Designing a nanobody against a Bacillales LysM domain-containing protein

The surface covered by the binder on this target, a LysM domain-containing protein from Bacillales, was built from helices, loops and a short stretch of strand. It offered aromatic and small aliphatic side chains for packing, alongside polar and charged groups for hydrogen bonds and salt bridges.

Target sequence: MFKKSLLTGLAAVSMLAFSFPVESFAHANTHTVQKGDSIYKIAMKHGVSAQQLQAVNDKENTEIYPGEQLQLPVALSASEKDLLARLVEAEAKGESYAGKVAVATVVLNRVESDRFPDSLNGVIYDGIQFSPVLNGTINQPASAESKRAVNEAVAYQGFDRESLFFYNPDKAQSDYLSSKEVTTIIGDHVFLR

Starting nanobody: QLQLVESGGGLVQPGGSLRLSCEASGFTSDLPVMYWYRQAPGKQRELVAFIFLTGSAYYADSVKGRFTISRDNAKNTVYLQMNSLRPEDTAIYYCVTKALTSTTVTVYWGKGTPVTVSS

Computed backbone of the complex, before any changes:
């Protein structure tokens, strides 16, 4: 009398050591205004543009009230923010936080300009524009400060809407760049339009 | 009405100190960056320092180590502590901020506070 053969189905189901990594973030398509919030702080928190946050919510000024629900604008992807942060880390290593914000802002300004590719990847990988792309340092992880600087630049691009170029005149000579109008100087970098 | 009002300027001897203040009023949101600019007689306006809402500061090389920018976000006030003043620091000092709209960035300038460094 044969009674075996029933072992397989039950053990396979019971032994799924499945870590359930389904952490649904509350999907960030809306934000409920809390006491002490501002448009800028909400933009920083969600990694979005403050101006776009105003625009998608029809805010002519920045007045918001606790309990109000705000629609979040479309943001750069996590991979795009990480790419920009790695570029900033490599280009502005040793520069102040302000210098890192300024470098990130130039890249974002290029994305908005019709003189450059209209995507972040297109701007960053455009030919030989950035040494970190050529020498591979763009593949190194970014510091927390560089990541924070990217969030600052994304949230408040009004910091510098004009600059499209930067260089360190102590490390490079360029007739092309030196012929352009200087917008600001931060640390060792000259910013230009 | 949106205003930036500077105070604390005056006449001081070389090596002296002044503290400038700028109160922002009528703004309905945080000011992400607040700036000090100056304009000496016959010269263009130049950046002196700026400070982010979070307290990170930047200084022009000509003032680094002598000037300190700070802000009180509860009062929407920015300060410039100026130490070891030199005759070349003589200028009108302007408080500046940039406020966002959905489509533009509007730059606001204070009236300025004069600083004279002279024997």
């Amino acid at each position: 009398m044969f009674k075996k053969s029933l072992l397989t189905g039950l053990a396979a189901v019971s032994m799924l050591a499945f870590s359930f990594p389904v952490e649904s973030f509350a999907h960030a398509n809306t934000h409920t205004v809390q006491k002490g919030d501002s448009i800028y702080k909400i933009a920083m928190k969600h990694g979005v543009s403050a101006q776009q946050l105003q625009a998608v919510n029809d805010k002519e000024n920045t007045e918001i009230y606790p309990g109000e629900q705000l629609q979040l604008p479309v943001a750069l992807s996590a991979s795009e923010k990480d790419l920009l942060a790695r570029l900033v880390e490599a280009e502005a290593k040793g520069e102040s936080y302000a210098g890192k914000v300024a470098v990130a802002t130039v890249v974002l300004n290029r994305v908005e300009s019709d003189r450059f590719p209209d995507s972040l990847n297109g701007v960053i990988y455009d030919g030989i524009q950035f040494s970190p792309v050529l020498n591979g340092t763009i593949n190194q992880p970014a510091s927390a400060e560089s990541k924070r600087a990217v969030n600052e630049a994304v949230a408040y691009q009004g910091f510098d809407r004009e600059s499209l170029f930067f260089y360190n005149p102590d490390k490079a000579q360029s007739d092309y760049l030196s012929s352009k109008e200087v917008t600001t100087i931060i640390g060792d970098h000259v910013f230009l339009r | 009405q949106l205003q930036l009002v500077e105070s604390g300027g005056g006449l001081v001897q070389p090596g002296g100190s002044l503290r400038l203040s700028c109160e922002a009023s009528g703004f309905t949101s945080d000011l992400p960056v607040m700036y000090w600019y100056r304009q000496a007689p016959g010269k263009q306006r130049e950046l002196v320092a700026f400070i982010f809402l979070t307290g990170s500061a930047y200084y022009a090389d000509s003032v680094k180590g002598r000037f300190t920018i700070s802000r009180d976000n509860a009062k929407n006030t920015v300060y410039l502590q100026m130490n070891s003043l030199r005759p070349e620091d003589t200028a009108i000092y302007y408080c500046v901020t940039k406020a966002l709209t959905s489509t533009t960035v509007t730059v606001y300038w204070g009236k300025g506070t004069p600083v004279t460094v002279s024997s």

Residues are numbered sequentially along each chain, with no antibody numbering scheme. All structures and outcomes were computed, and none was confirmed by experiment.

At the start, the binder's CDR1 loop met target Ser38, Tyr40, Lys41 and Tyr156, CDR2 covered target Tyr97 and Ala98, and CDR3 ran past target Gln51 and Phe159. Each step made substitutions in the parent sequence, meaning the best design up to that point.

1. Against the parent sequence, D30W/Y58I was predicted to lose heavily on binding. Binder Asp30 had formed a hydrogen bond to target Ser38 and a salt bridge to Lys41, while binder Tyr58 had bonded to the target backbone at Ile185 and Gly187. Tryptophan carries no charge and isoleucine no hydroxyl, so either change could have hurt, but the variant could not be placed reliably.

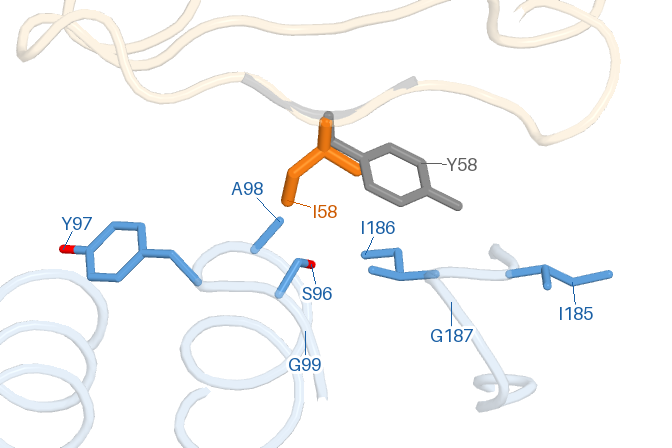
Y58I laid onto the earlier pose near target Ala98, Ile186 and Gly187, with the old side chain gray, the new one orange and target residues blue. Only one of the repeated predictions is pictured each time, with dashes for its possible hydrogen bonds; the discussion ignores those that don't recur across predictions.

2. Given S29G/S102R, the binder was expected to bind better. Binder Ser102 had rested against target Gln54 and Ala55, whereas the long, positive Arg102 formed salt bridges with target Asp58 and Glu60. Binder Gly29 gave up only faint contacts. Charge pairing may have helped, although neither substitution was tested alone. Both were carried forward.

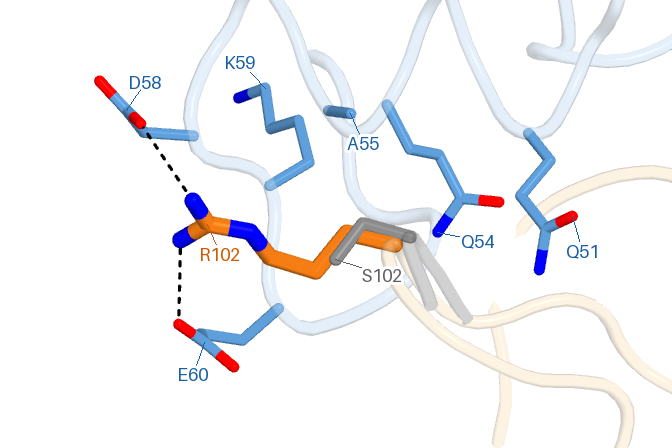
S102R beside target Asp58, Lys59 and Glu60.

3. With G29F/S56G/K98P/T101G in place, predicted binding fell far below that of the parent sequence. Binder Lys98 had hydrogen-bonded to target Tyr156 and Phe159. Proline restricts the backbone and lacks an amide hydrogen, so it may have distorted CDR3, but no trustworthy structure emerged to separate the causes.

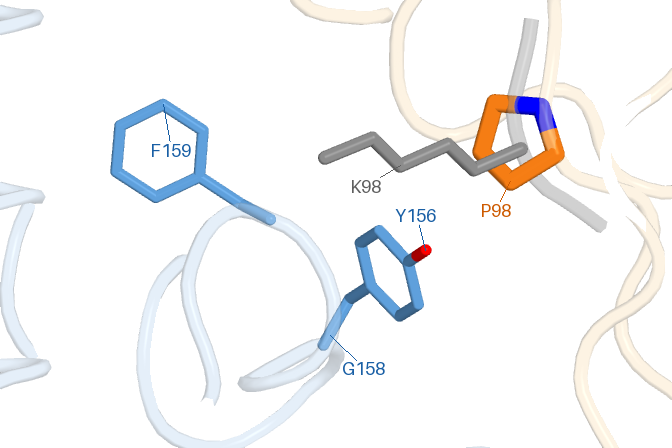
K98P near target Tyr156, Gly158 and Phe159.

4. Compared with the parent sequence, T28V/L53S lost badly on modelled binding. Binder Leu53 had lain against target Tyr40 and Lys41, packing that a small, polar serine would probably supply poorly. Binder Thr28 had bonded through its backbone to target Thr62. The variant's position on the target was uncertain.

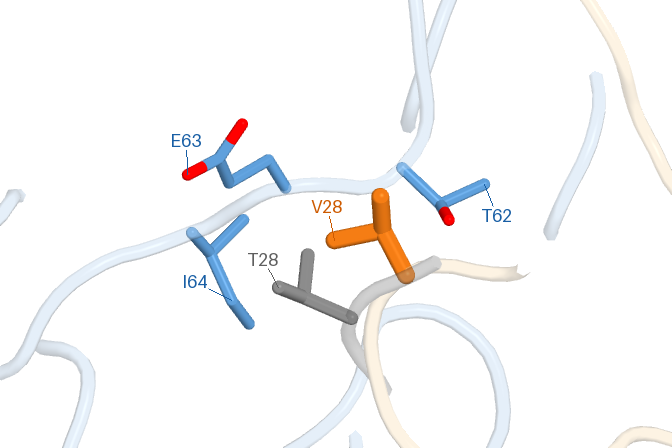
T28V near target Thr62, Glu63 and Ile64.

5. Once given S56V/Y58L, the binder was predicted to bind far worse. Its Ser56 had touched target Tyr97, and its Tyr58 had combined packing against target Ala98 and Ile186 with a bond to Gly187. A leucine side chain cannot make that bond, a plausible cost, though no dependable complex was obtained.

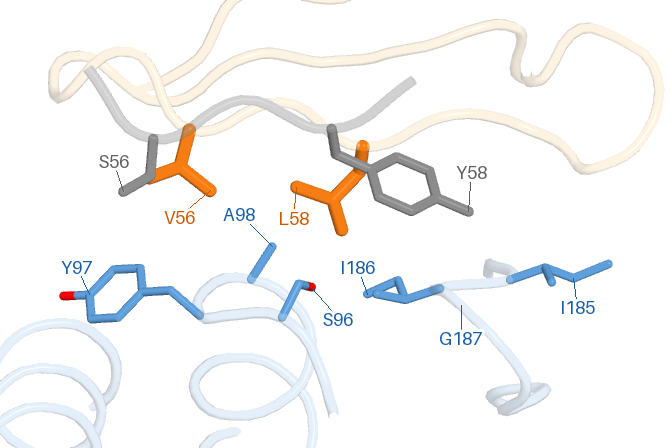
Y58L and S56V beside target Tyr97, Ala98 and Ile186.

6. Carrying F52M/L100T/T101L/T104Q, the binder greatly underperformed the parent sequence in the prediction. Binder Phe52 had nestled among target Tyr97, Ala98, Val101, Glu152 and Phe159, and binder Leu100 against target Gln51 and Tyr156. Reduced hydrophobic packing was one possible cause, but the new contacts could not be established.

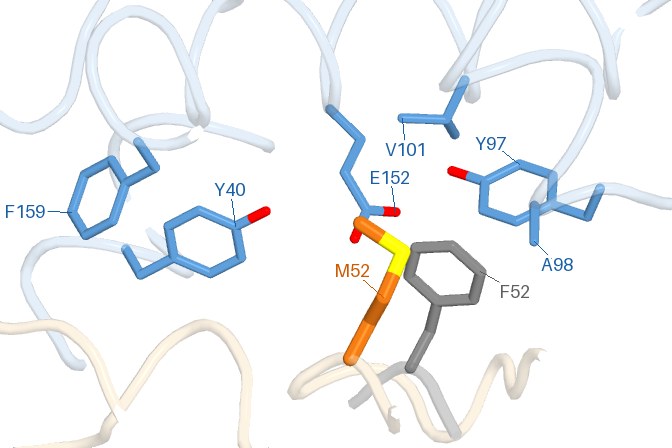
F52M among target Tyr97, Val101 and Phe159.

7. Against the parent sequence, D30T/T101L lost by a wide margin in computed binding. The neutral binder Thr30 still touched target Ser38 but lacked aspartate's hydrogen bond there and its salt bridge to Lys41. Binder Leu101 lost threonine's backbone bond to target Gln51 and only grazed Glu60. New bonds elsewhere apparently did not compensate.

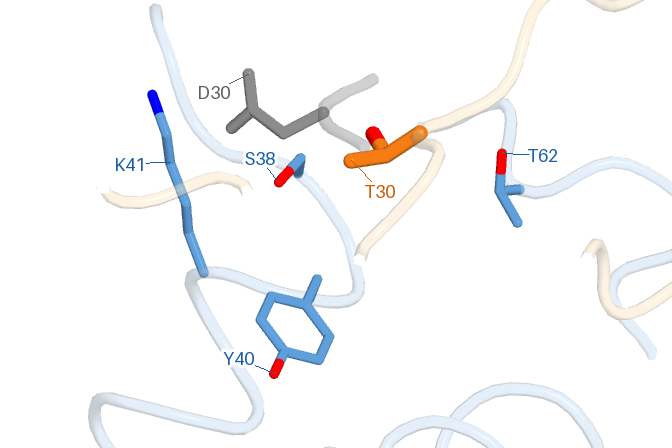
D30T near target Ser38, Lys41 and Thr62.

8. Given L53R/Y58H, the binder was expected to bind much worse. Arginine put a positive charge where binder Leu53 had touched the positive target Lys41, and histidine was probably too short to reach target Gly187 as binder Tyr58 had. Both explanations remained guesses, since the variant had no reliable placement.

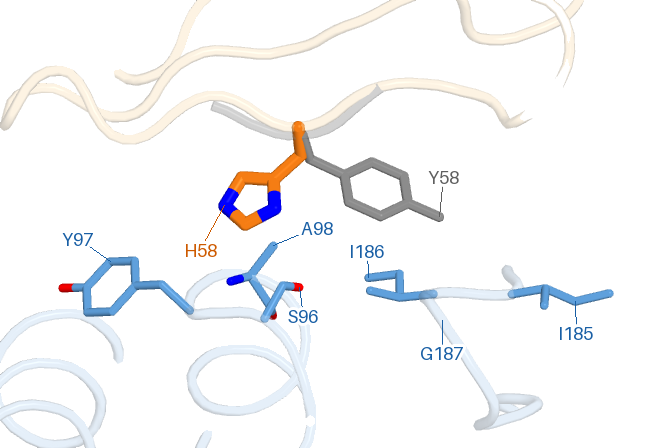
Y58H laid onto the earlier pose near target Ala98, Ile186 and Gly187.

9. With T54F/T104D in place, the binder was predicted to outperform the parent sequence. Binder Thr54 had made no consistent contact, and the larger Phe54 only brushed target Tyr40, Lys41 and Met44. Binder Asp104 kept the backbone bond to target Gln51. These contacts did not clearly explain the gain. Both substitutions were carried forward.

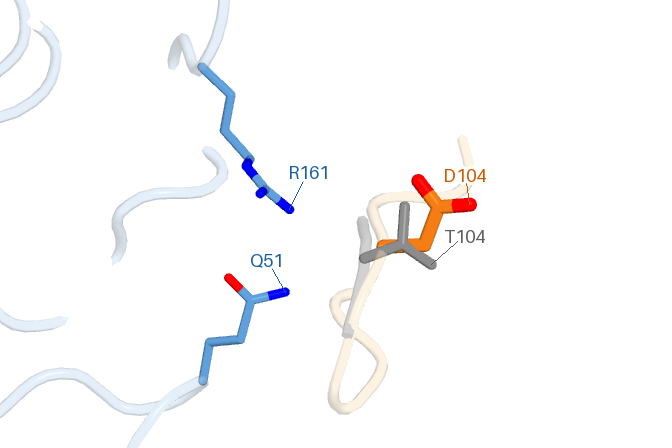
T104D beside target Gln51 and Arg161.

10. Set against the parent sequence, R102P/D104T roughly tied on predicted binding. Binder Pro102 lost the salt bridges to target Asp58 and Glu60 but kept the packing against Gln54, Ala55 and Lys59, and binder Thr104 kept its backbone bond. The salt bridges therefore seemed dispensable in this combination. The parent sequence stayed unchanged.

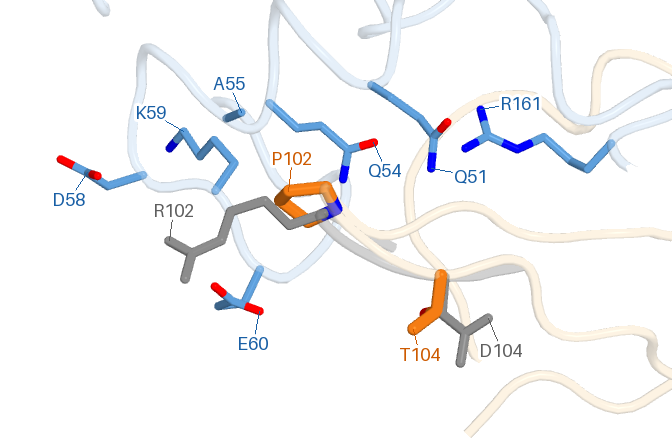
R102P and D104T near target Gln51, Gln54, Asp58 and Glu60.

11. On receiving G29E/F54R, the binder was expected to bind worse. Where glycine had hardly touched the target, binder Glu29 met Thr62 and Glu63 and bonded to the Ile64 backbone. Binder Arg54 lay against target Met44. Bringing an acid near target Glu63 may have been costly, as may the loss of binder Thr28's bond to target Thr62.

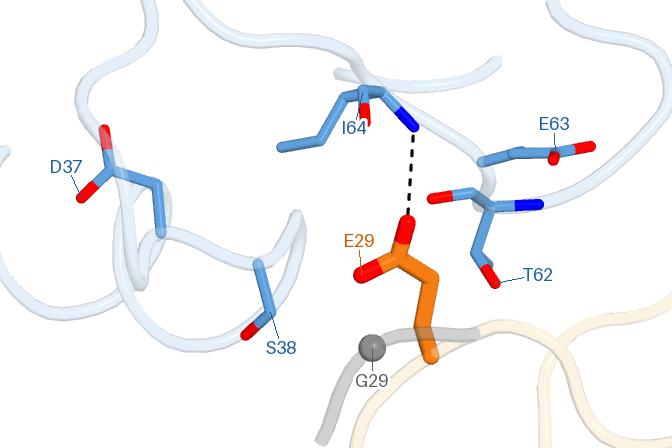
G29E beside target Thr62, Glu63 and Ile64.

12. With S56G/R102S, the binder fell short of the parent sequence in modelled binding. Binder Gly56 surrendered most of serine's contact with target Tyr97, while binder Ser102 kept target Gln54 and Ala55 but lost Lys59 and the salt bridges. Given the tie in step 10, reduced packing or a looser CDR2 seemed likelier causes than lost charge alone.

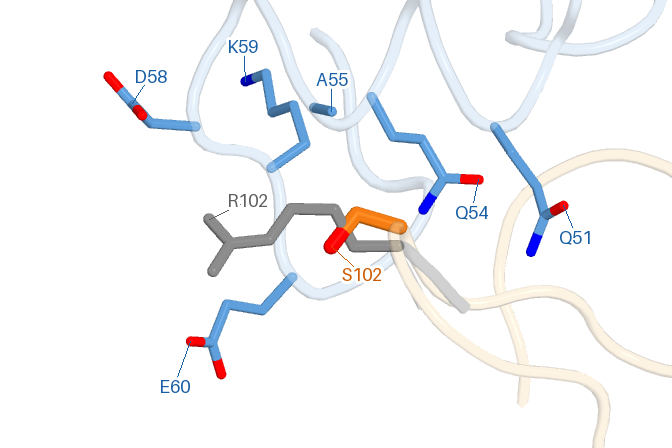
R102S near target Gln54, Ala55, Asp58 and Glu60.

13. Against the parent sequence, D30E/L100H was predicted to lose on binding. Binder Glu30 preserved aspartate's interactions with target Ser38 and Lys41. Binder His100 stayed on target Tyr156, touched Gln51 and added a hydrogen bond to Gln54. The contacts did not account for the decline.

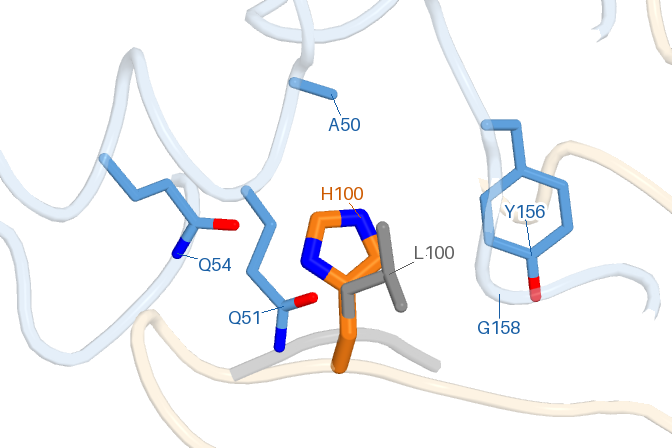
L100H among target Gln51, Gln54 and Tyr156.

14. Given F52W/S56N, the binder was expected to bind about as well as before. Binder Trp52 retained target Tyr97, Val101 and Glu152 while trading Ala98 and Phe159 for Tyr156, and binder Asn56 still met target Tyr97. The site appeared to accept a larger aromatic ring, but the pair was not kept.

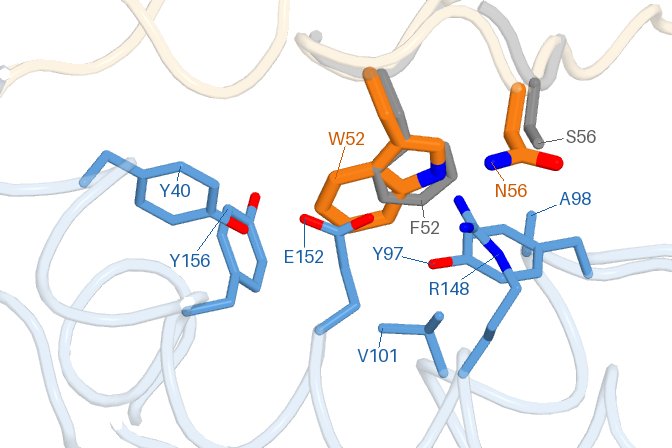
F52W and S56N near target Tyr97, Val101, Glu152 and Tyr156.

15. With F52H/Y58L in place, computed binding trailed far behind the parent sequence. Binder His52 exchanged phenylalanine's broad packing for a hydrogen bond to target Glu152. Binder Leu58 held target Ile186 but lost Ala98 and the bond to Gly187. A polar contact seemed a poor replacement for covering this largely hydrophobic patch.

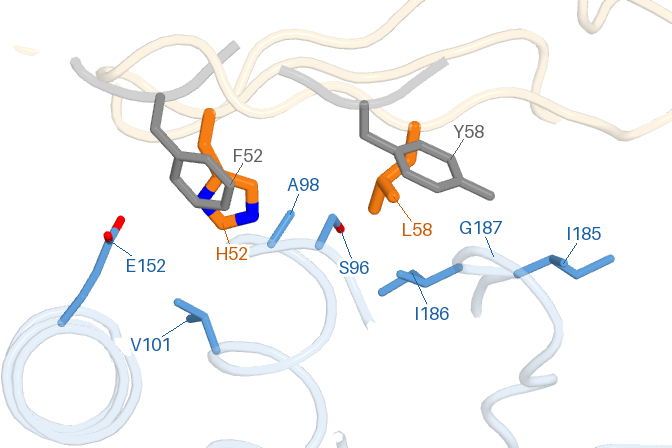
F52H and Y58L near target Ala98, Glu152 and Ile186.

16. Compared with the parent sequence, V33I/R102S/D104G/V107E won on predicted binding. Binder Ile33 stayed against target Tyr156, which gained a hydrogen bond from binder Tyr35. Binder Ser102 replaced the salt bridges with a backbone-to-backbone bond to target Glu60. Binder Gly104 lost its bond to target Gln51, and binder position 107 still made no stable contact. Glycine's flexibility may have let CDR3 resettle, but no substitution could be credited alone. All four were carried forward.

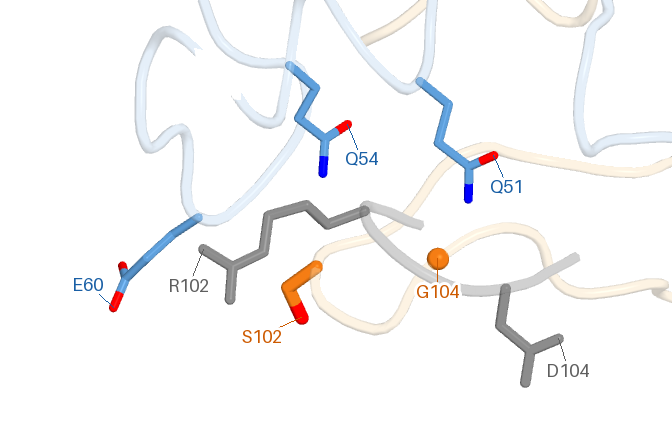
R102S and D104G near target Gln51, Gln54 and Glu60, with the old binder laid onto the new pose.

17. Once given T28K/G104Y, the binder was predicted to bind worse. Both positions had only skimmed the target. Now binder Lys28 formed a salt bridge with target Glu63, and binder Tyr104 a backbone bond to target Gln51. However, the bonds from binder Tyr35 to target Tyr156 and from binder Lys98 to target Phe159 disappeared, perhaps outweighing those gains.

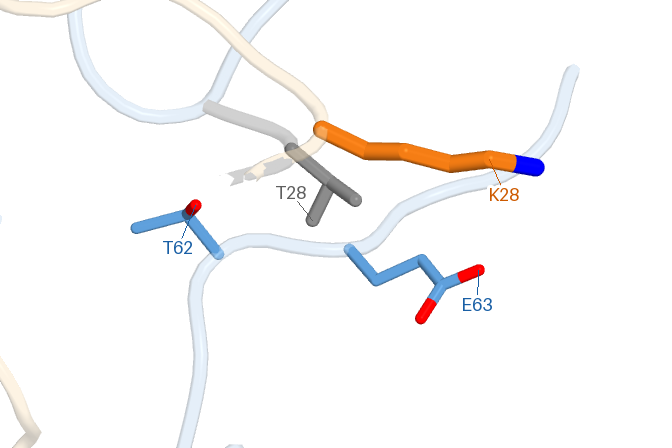
T28K beside target Thr62 and Glu63.

18. Carrying Y35F/L53F/L100R/S102T, the binder underperformed the parent sequence in modelled binding. Binder Phe35 lacked the hydroxyl that had bonded to target Tyr156, while binder Phe53 kept leucine's partners. Binder Arg100 abandoned most of leucine's packing and approached the like-charged target Arg161, and binder Thr102 lost target Glu60. The binder also shifted, and its Asp30 lost the salt bridge to target Lys41, leaving several possible causes.

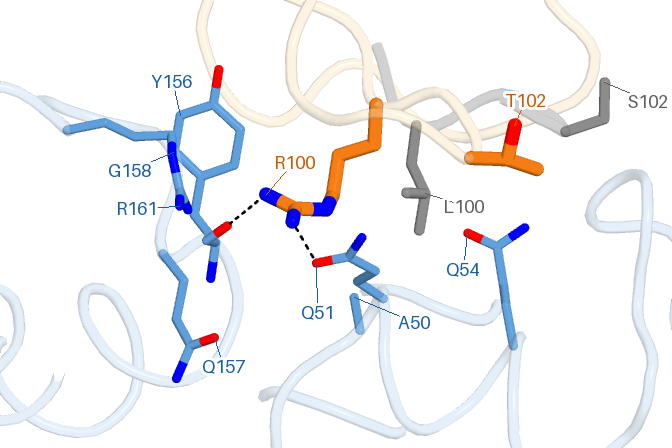
L100R and S102T near target Gln51, Gln54 and Arg161.

The best design came from step 16 and differed from the start by S29G/V33I/T54F/T104G/V107E. It was predicted to bind far better than the starting nanobody, with a confidently modelled interface.

Final sequence: QLQLVESGGGLVQPGGSLRLSCEASGFTGDLPIMYWYRQAPGKQRELVAFIFLFGSAYYADSVKGRFTISRDNAKNTVYLQMNSLRPEDTAIYYCVTKALTSTGVTEYWGKGTPVTVSS

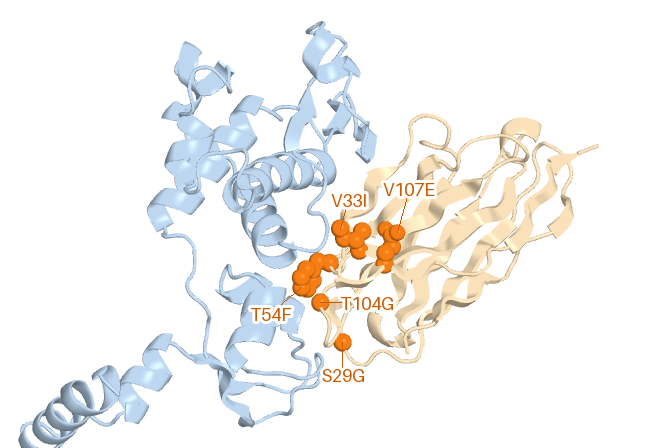
The final complex, with the target pale blue, the binder pale orange and side chains that differ from the start as orange spheres.

Because substitutions always came in groups, the preferences at single positions remain inferences. In CDR2, the predictions favored a large hydrophobic aromatic at binder position 52 against target Tyr97 and Val101, and binder Tyr58, whose ring covered target Ala98 and Ile186 while its hydroxyl could reach Gly187. Hydrophobic binder Leu53 and Phe54 extended the packing to target Tyr40, Lys41 and Met44.

In CDR1, they favored the short, acidic binder Asp30 beside target Ser38 and Lys41, with binder Pro32, Ile33 and Tyr35 gathered around target Tyr156. In CDR3, binder Lys98, Leu100 and Val105 packed around target Phe159, while binder positions 101 and 102 supplied backbone bonds. Positions 102 and 104 accepted varied side chains, depending on their context.

The predictions disfavored designs that replaced binder Asp30, Leu53, Tyr58 or Thr101, shrank the side chain at position 52, or made position 100 polar or charged. They favored preserving the existing packing and hydrogen bonds over adding charge pairs at their expense.